A tryptophan in a loop is the most distinctive residue of this site on a bacterial acylphosphatase. The rest of the site is helix and strand, where hydrophobic side chains lie among several acidic ones, a lysine and a glutamine. The binder is a nanobody (VHH). All structures and binding effects described here are computed, and none is an experimental result.

Target sequence: MDLKVRKHIYFYGRVQGVGFRYYAVQKAGQLGLAGWVRNRYDGSVEMEVEGAETDIDQMILFLQNRTYIWIEDMRVKSMSLEGEYGFYEREDE

Starting nanobody: EVQLVESGGGLVQAGGSLRLFCAASGFEAKYHTTAWLRQAPGKRREWVAMINLDGTTYYADSVKDRFTISRDNAKNTVSLQMNSLKPEDTAIYFCAATVSIPDINNPEFRHWGQGTQVTVSS

Predicted starting complex, target first:
């Protein structure tokens, strides 16, 4: 039985212009995660991600280990499942 | 709001044990490197133990094999088990967290607790 969660995440630091959204979409696709990722005007990246918590954890670790991505802070909130499929870039804020 | 709140400090006899707890709110501790640091009177603050995102732990030489850092993801807490305590371990102990540490020899932390006093009597 796979328990699914959905998280709303803000990433702060050197996270725009460094391939963050590309890597997030690719890794989420590999892991079967659903949700979206976008840039915000304040320079942060915003994400909602839904799936098995261990898979979400794997994606976060993967993003942190990218050479040009520098995550200085993360803010994470749990939220209700939406039951969607696919993981996409959303329009910038 | 992000908060780190330390607890479990107190007075203990030399050779004794104490367990500190750090409760995190406003973020999930498993996505951060979390550390315990201490500051004795008249000394610089020094890190003593760290736990990374992947669960890897690091210890300062002065506490290695006596202190154990651990994380409880379900409770969103990080703890420090301190065994074989010495008067030299007397300090204010701080919980601190950050996502990335580029140089483990010179770590910088974004979030800090207010500290909890540990006093080891001889």
């Amino acid at each position: 039985m796979d328990l699914k969660v959905r998280k709303h995440i803000y990433f702060y630091g050197r996270v725009q212009g460094v391939g963050f959204r590309y890597y997030a979409v690719q890794k989420a696709g590999q892991l079967g995660l659903a949700g979206w990722v976008r840039n915000r005007y304040d320079g942060s990246v915003e994400m909602e991600v839904e799936g098995a918590e261990t898979d979400i954890d794997q994606m976060i670790l993967f993003l942190q280990n990218r050479t040009y991505i520098w995550i200085e802070d993360m803010r994470v909130k749990s939220m209700s499942l939406e039951g969607e499929y696919g993981f996409y870039e959303r329009e910038d804020e | 709001e992000v908060q780190l709140v330390e607890s479990g400090g107190g007075l203990v006899q030399a050779g004794g044990s104490l367990r500190l707890f750090c409760a995190a709110s406003g973020f999930e501790a498993k996505y951060h490197t979390t550390a315990w640091l201490r500051q004795a009177p008249g000394k610089r603050r020094e890190w003593v133990a760290m736990i990374n995102l992947d669960g890897t732990t690091y210890y300062a030489d002065s506490v290695k094999d006596r202190f154990t850092i651990s994380r409880d993801n379900a409770k969103n807490t990080v703890s420090l088990q301190m065994n074989s305590l010495k008067p030299e371990d007397t300090a204010i102990y701080f919980c601190a967290a950050t996502v990335s540490i580029p140089d483990i020899n010179n770590p910088e932390f974004r979030h800090w607790g207010q500290g909890t006093q540990v006093t080891v009597s001889s």

Numbering is sequential along each chain and follows no antibody scheme. In the starting model, the binder's CDR1 meets the target around K7 and D57, CDR2 touches Q64, and CDR3 runs along the stretch from W70 to M74. Each candidate is made from, and compared with, the template: the best design so far.

## Candidate 1: V99Q

V99Q, in CDR3, is predicted to be damaging. The valine lies against target I71, E72, D73 and M74, while its backbone hydrogen-bonds to Q64. Glutamine is longer and polar, and may fit this surface poorly. The variant cannot be placed on the target with confidence, so its contacts are unknown.

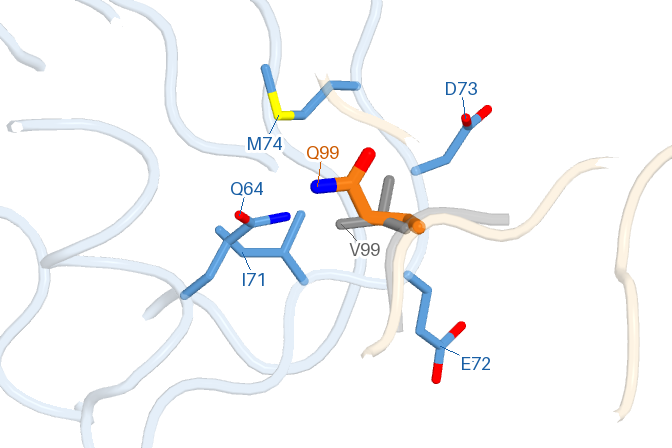
V99Q beside target Q64 and I71 to M74, with the old side chain gray, the new one orange and target residues blue. Throughout, dashed lines are the polar contacts of just the one model drawn; some don't hold up in repeat predictions, and the text doesn't count them.

## Candidate 2: K30H/R110W

K30H/R110W is expected to reduce affinity. In the template, K30 of CDR1 forms salt bridges with target E53 and D57, and R110 of CDR3 pairs with target E72. No reliable binding mode emerges for the variant. Losing positive charge opposite acidic residues is a plausible cause, though neither substitution is isolated.

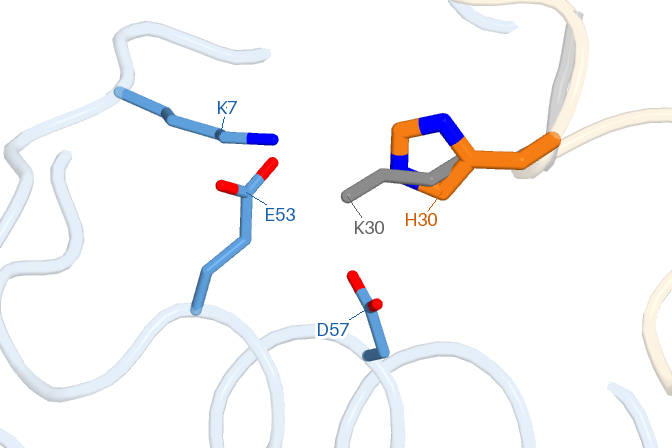
K30H laid onto the earlier design's pose, with target K7, E53 and D57.

## Candidate 3: H32Y/P102R

H32Y/P102R is predicted to be advantageous and becomes the template. H32 of CDR1 only grazes target D73 and M74, whereas tyrosine hydrogen-bonds to D73 and to the backbone of M74. In CDR3, R102 rests against target W70 as the proline does. Tyrosine's longer reach is an attractive explanation, but the gain belongs to the pair.

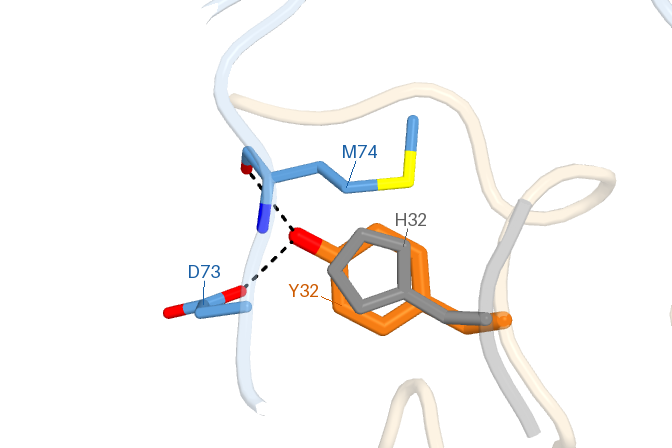
H32Y with target D73 and M74.

## Candidate 4: Y32E/S100D

Together, Y32E/S100D are computed to be strongly unfavorable. They replace the new tyrosine and a CDR3 serine that touches target W70 and hydrogen-bonds to the backbone of I71. The resulting complex is uncertain. Added carboxylates near target E72 and D73 may bring repulsion as well as disrupting hydrogen bonds.

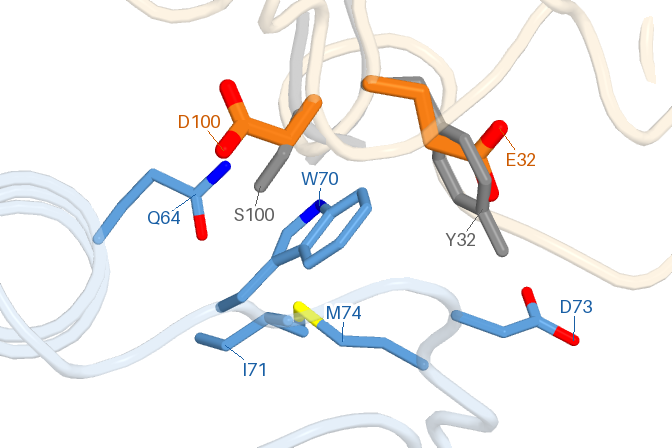
Y32E and S100D with target Q64, W70, I71, D73 and M74.

## Candidate 5: V99R

V99R is predicted to destabilize the complex severely, and it yields no dependable pose. Arginine might seem a good partner for target E72 and D73, but the valine sits closely against those residues. A long, charged side chain probably lacks room here, however complementary its charge.

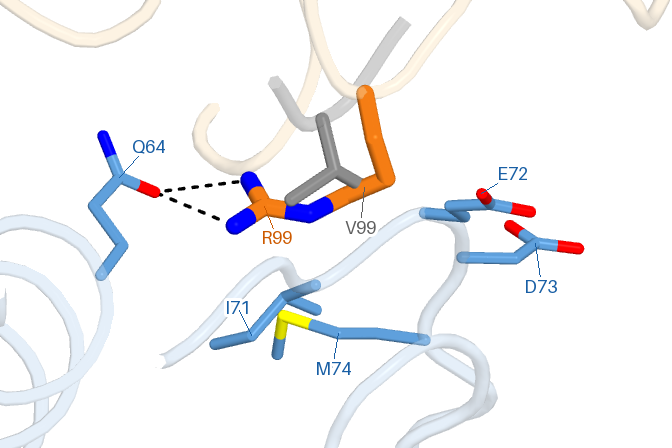
V99R with target Q64 and I71 to M74.

## Candidate 6: Y31N

In CDR1, Y31N is expected to reduce affinity sharply. The tyrosine hydrogen-bonds to target K7 and D57 and nestles against D57, I60, M74 and V76. Asparagine is likely too short to cover this hydrophobic patch and reach the polar partners, although the variant's placement is unresolved.

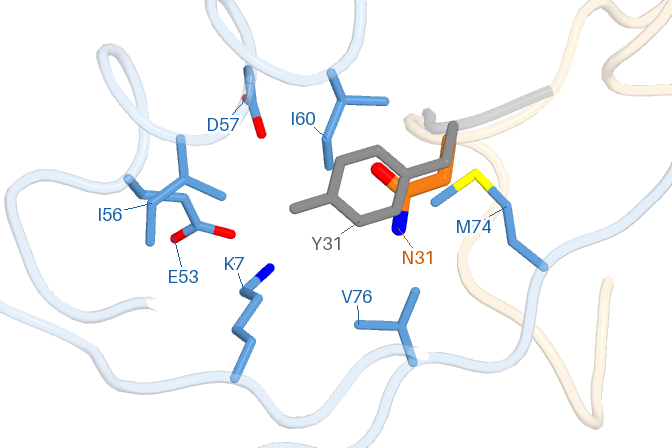
Y31N laid onto the earlier design's pose, with target residues including K7, D57, I60, M74 and V76.

## Candidate 7: I101M/H111S

The CDR3 pair I101M/H111S is predicted to be highly damaging. Binder I101 only brushes target W70, while binder H111 hydrogen-bonds to target D73. Serine may fall short of the aspartate, or methionine may alter the loop. With both changed and no trustworthy structure, the cause stays open.

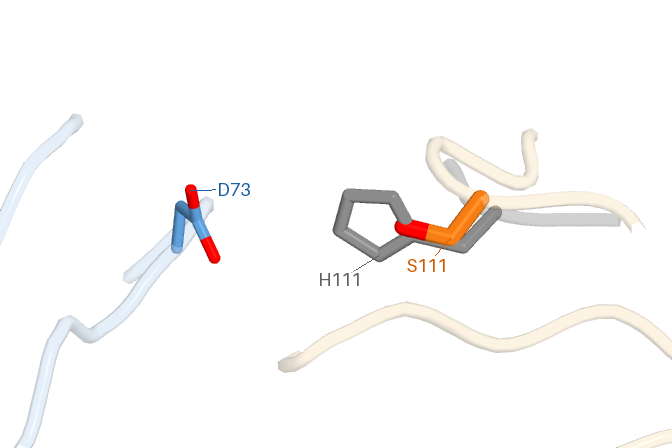
H111S with target D73.

## Candidate 8: Y32I

Y32I is computed to be very unfavorable, and its binding mode is undefined. Isoleucine has no side-chain group that could hydrogen-bond to target D73 or the M74 backbone. This single substitution shows that the position matters in the model, and suggests that hydrophobicity alone does not satisfy it.

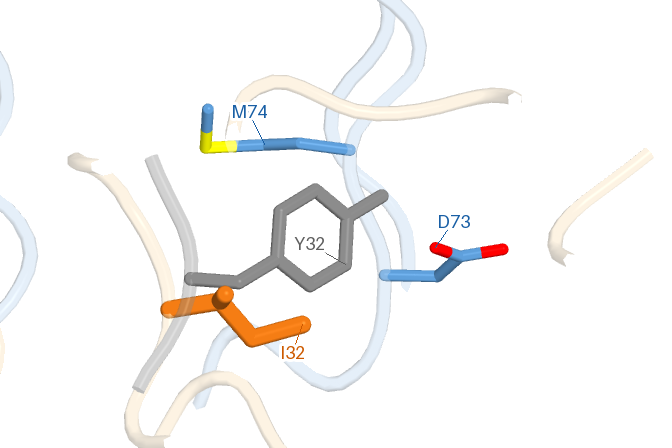
Y32I with target D73 and M74.

## Candidate 9: Y31L/R110S

Y31L/R110S is predicted to destabilize the complex. Leucine is hydrophobic but cannot reproduce the tyrosine's hydrogen bonds to target K7 and D57. Serine cannot form the salt bridges that binder R110 makes with target E72 and D73 in this template. Either loss could contribute, and the modelled pose is too doubtful to say more.

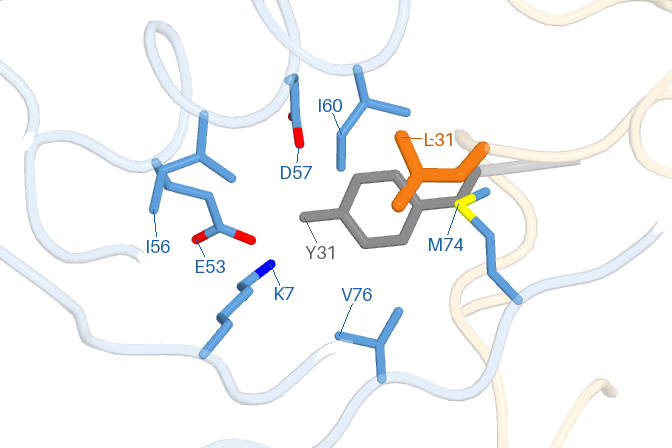
Y31L with target residues including K7, D57, I60, M74 and V76.

## Candidate 10: V99L

V99L is expected to reduce affinity, again without a convincing pose. Leucine preserves the nonpolar character facing target I71 to M74, but is longer and branches farther from the backbone. Since glutamine, arginine and leucine all rank below valine, the position appears to need a compact shape.

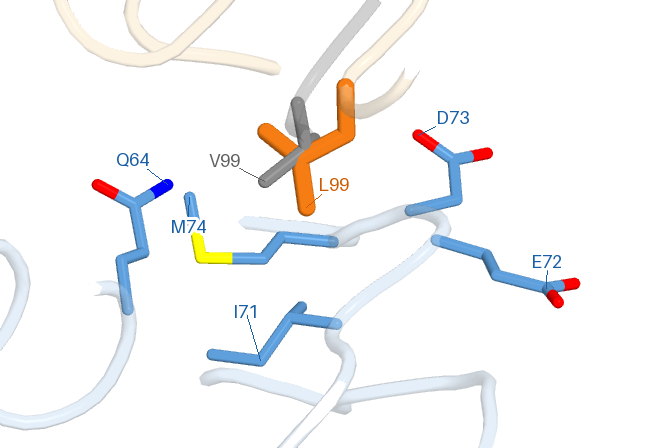
V99L with target Q64 and I71 to M74.

## Candidate 11: R102D

R102D is computed to be favorable, and it joins Y32 in the template. Arginine and aspartate both lie against target W70, so the contacts do not explain the gain. Note that a simple charge argument would point the other way on a site with so many acidic residues.

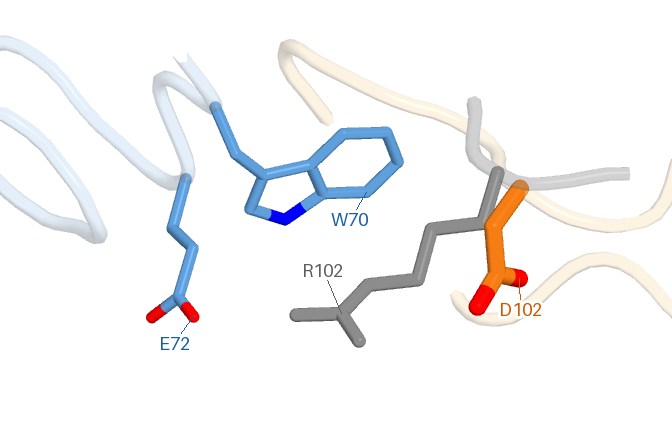
R102D with target W70 and E72.

## Candidate 12: S100G/I101T

S100G/I101T is predicted to be severely damaging. In this template, binder S100 hydrogen-bonds to target Q64 and the I71 backbone and touches W70, while binder I101 makes little contact. Glycine removes the serine side chain and may loosen CDR3. The variant has no well-defined pose, and threonine's share cannot be separated here.

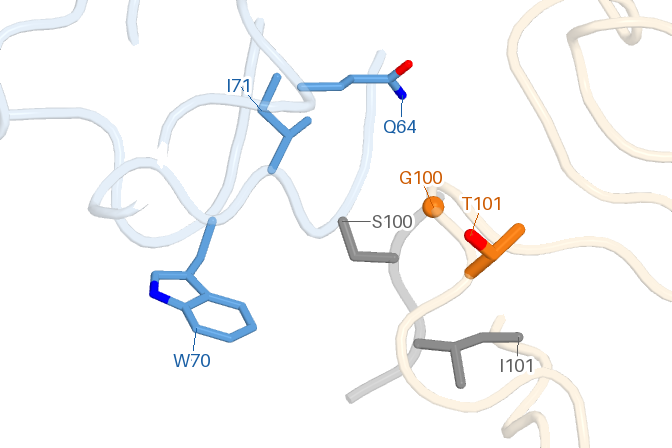
S100G and I101T with target Q64, W70 and I71.

## Candidate 13: I101V

I101V is predicted to be tolerated, with essentially no change, and the template keeps isoleucine. Either side chain only skims target W70. Trimming a carbon while keeping a branched, nonpolar residue seems to matter little at this edge of the interface.

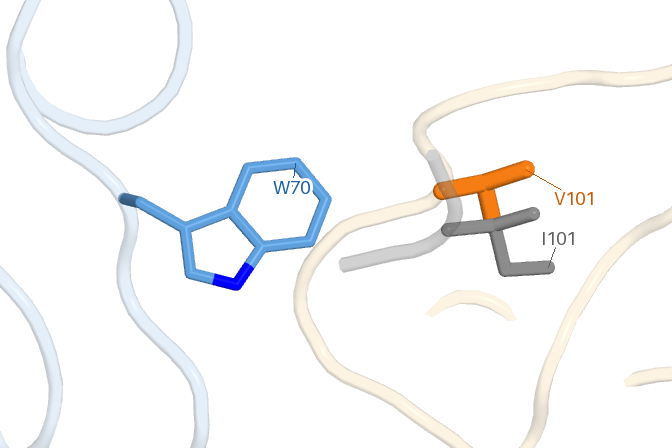
I101V with target W70.

## Candidate 14: E28T

E28T, in CDR1, is computed to be unfavorable. The glutamate forms a salt bridge with target K7, though it also lies near the like charge of E53. Threonine makes only a glancing contact with target V76, and binder L53 gains contact with target L61. The salt bridge apparently outweighs both that gain and any relief from repulsion.

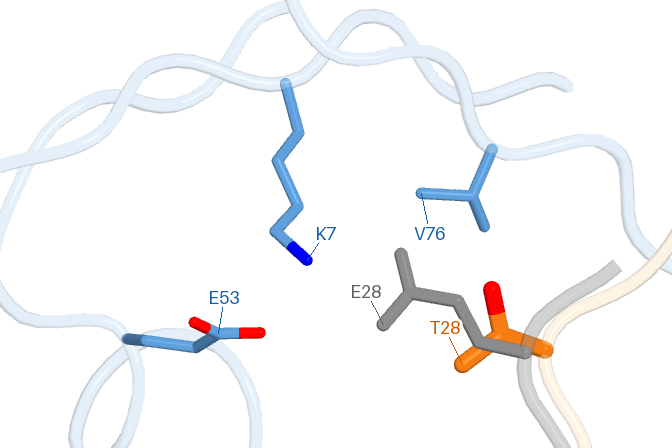
E28T with target K7, E53 and V76.

## Candidate 15: Y32W

Y32W is expected to reduce affinity greatly. Tryptophan leans on target D73 but loses the tyrosine's hydrogen bonds. Binder H111 also loses its bond to D73, while binder L53 picks up target L61. With histidine and isoleucine also in lower-ranked designs, the likely requirement is tyrosine's hydroxyl, held at a suitable distance by its ring.

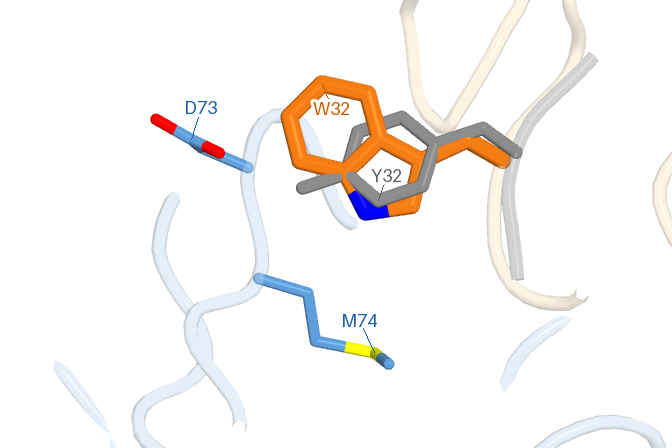
Y32W with target D73 and M74.

## Candidate 16: S100G

On its own, S100G is predicted to destabilize the complex markedly. The serine's hydrogen bonds and packing give way to faint contacts with target Q64, W70 and I71, and a new contact between binder L53 and target L61 does not compensate. Losing serine is thus enough for a large penalty, without the I101T of candidate 12.

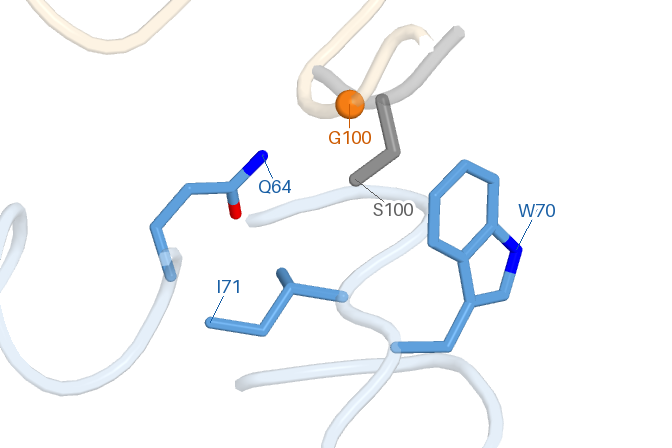
S100G with target Q64, W70 and I71.

## Candidate 17: L53Q

L53Q, in CDR2, is expected to enhance affinity greatly and is carried into the template. Leucine simply rests against target Q64. Glutamine keeps that contact and adds a hydrogen bond, and the backbone of binder Y31 now bonds to Q64 too. An amide can both donate and accept hydrogen bonds, which probably makes it a better partner for the target's own amide.

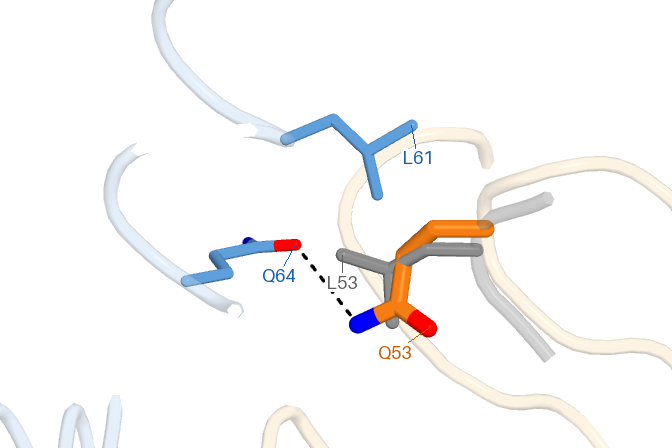
L53Q with target L61 and Q64.

## Candidate 18: K30Q/R110N

K30Q/R110N is computed to be strongly unfavorable. Neutral amides cannot keep the salt bridges from binder K30 to target E53 and D57, or from binder R110 to its current partner, target D73. The variant cannot be positioned reliably. As in candidate 2, positive charge seems to matter at one or both positions.

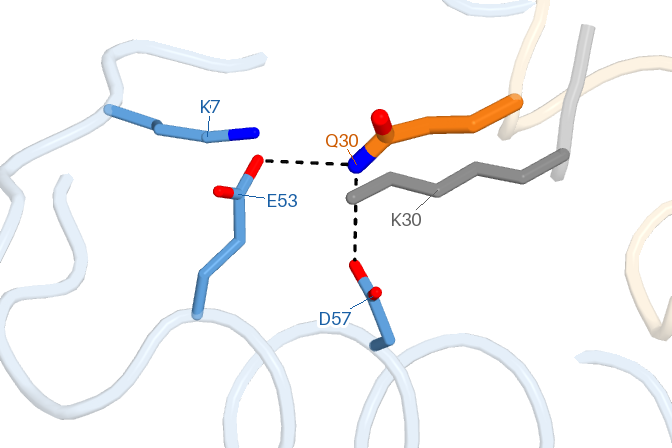
K30Q with target K7, E53 and D57.

## Candidate 19: D54G/D102G

D54G/D102G is predicted to be very damaging. In CDR2, position 54 scarcely reaches target L61 with either residue. In CDR3, glycine gives up most of the aspartate's contact with target W70. That loss may contribute, as may greater flexibility in both loops, but neither substitution can be singled out.

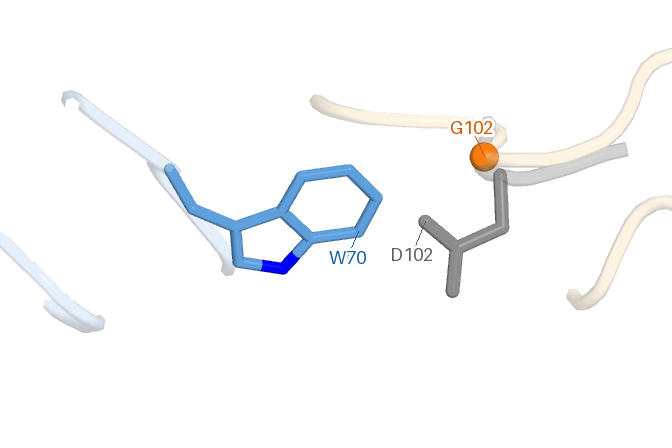
D102G with target W70.

## The highest-ranked design

Candidate 17 is the best overall, differing from the start by H32Y/L53Q/P102D. It is predicted to bind far better than the starting nanobody, and its interface is modelled with confidence.

Final sequence: EVQLVESGGGLVQAGGSLRLFCAASGFEAKYYTTAWLRQAPGKRREWVAMINQDGTTYYADSVKDRFTISRDNAKNTVSLQMNSLKPEDTAIYFCAATVSIDDINNPEFRHWGQGTQVTVSS

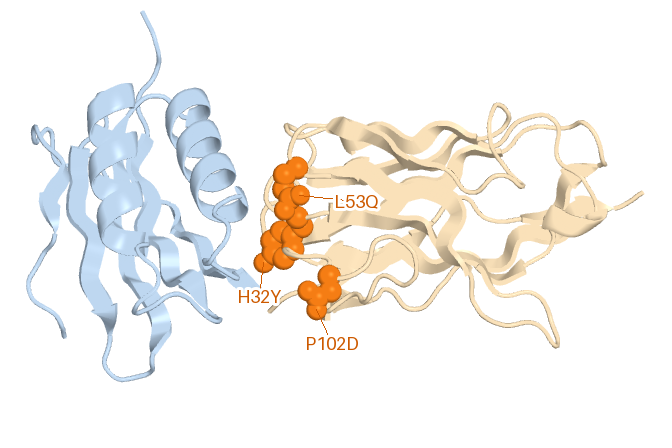
The whole final complex, with the target pale blue, the binder pale orange and the side chains that differ from the start as orange spheres.

## What this target wants from a binder

In CDR1, the predictions favor tyrosines at positions 31 and 32. The first covers target I60, M74 and V76 while bonding to K7 and D57, and the second bonds to D73 and the M74 backbone. In CDR2, they favor glutamine at 53 as a hydrogen-bonding partner for target Q64.

In CDR3, the preference is for a compact valine at 99 and a serine at 100, which bonds to the target's I71 backbone. Beside target W70, aspartate outranks arginine at 102 for unclear reasons, and 101 accepts isoleucine or valine.

The models also favor keeping binder E28 opposite target K7. Binder K30 facing target E53 and D57, and binder R110 and H111 facing target D73, look worth retaining, though that evidence comes only from paired substitutions. The changes to avoid, on these predictions, are longer side chains at 99, replacement of either tyrosine, glycine at 100 or at 54 and 102 together, and removal of the charges that form the salt bridges.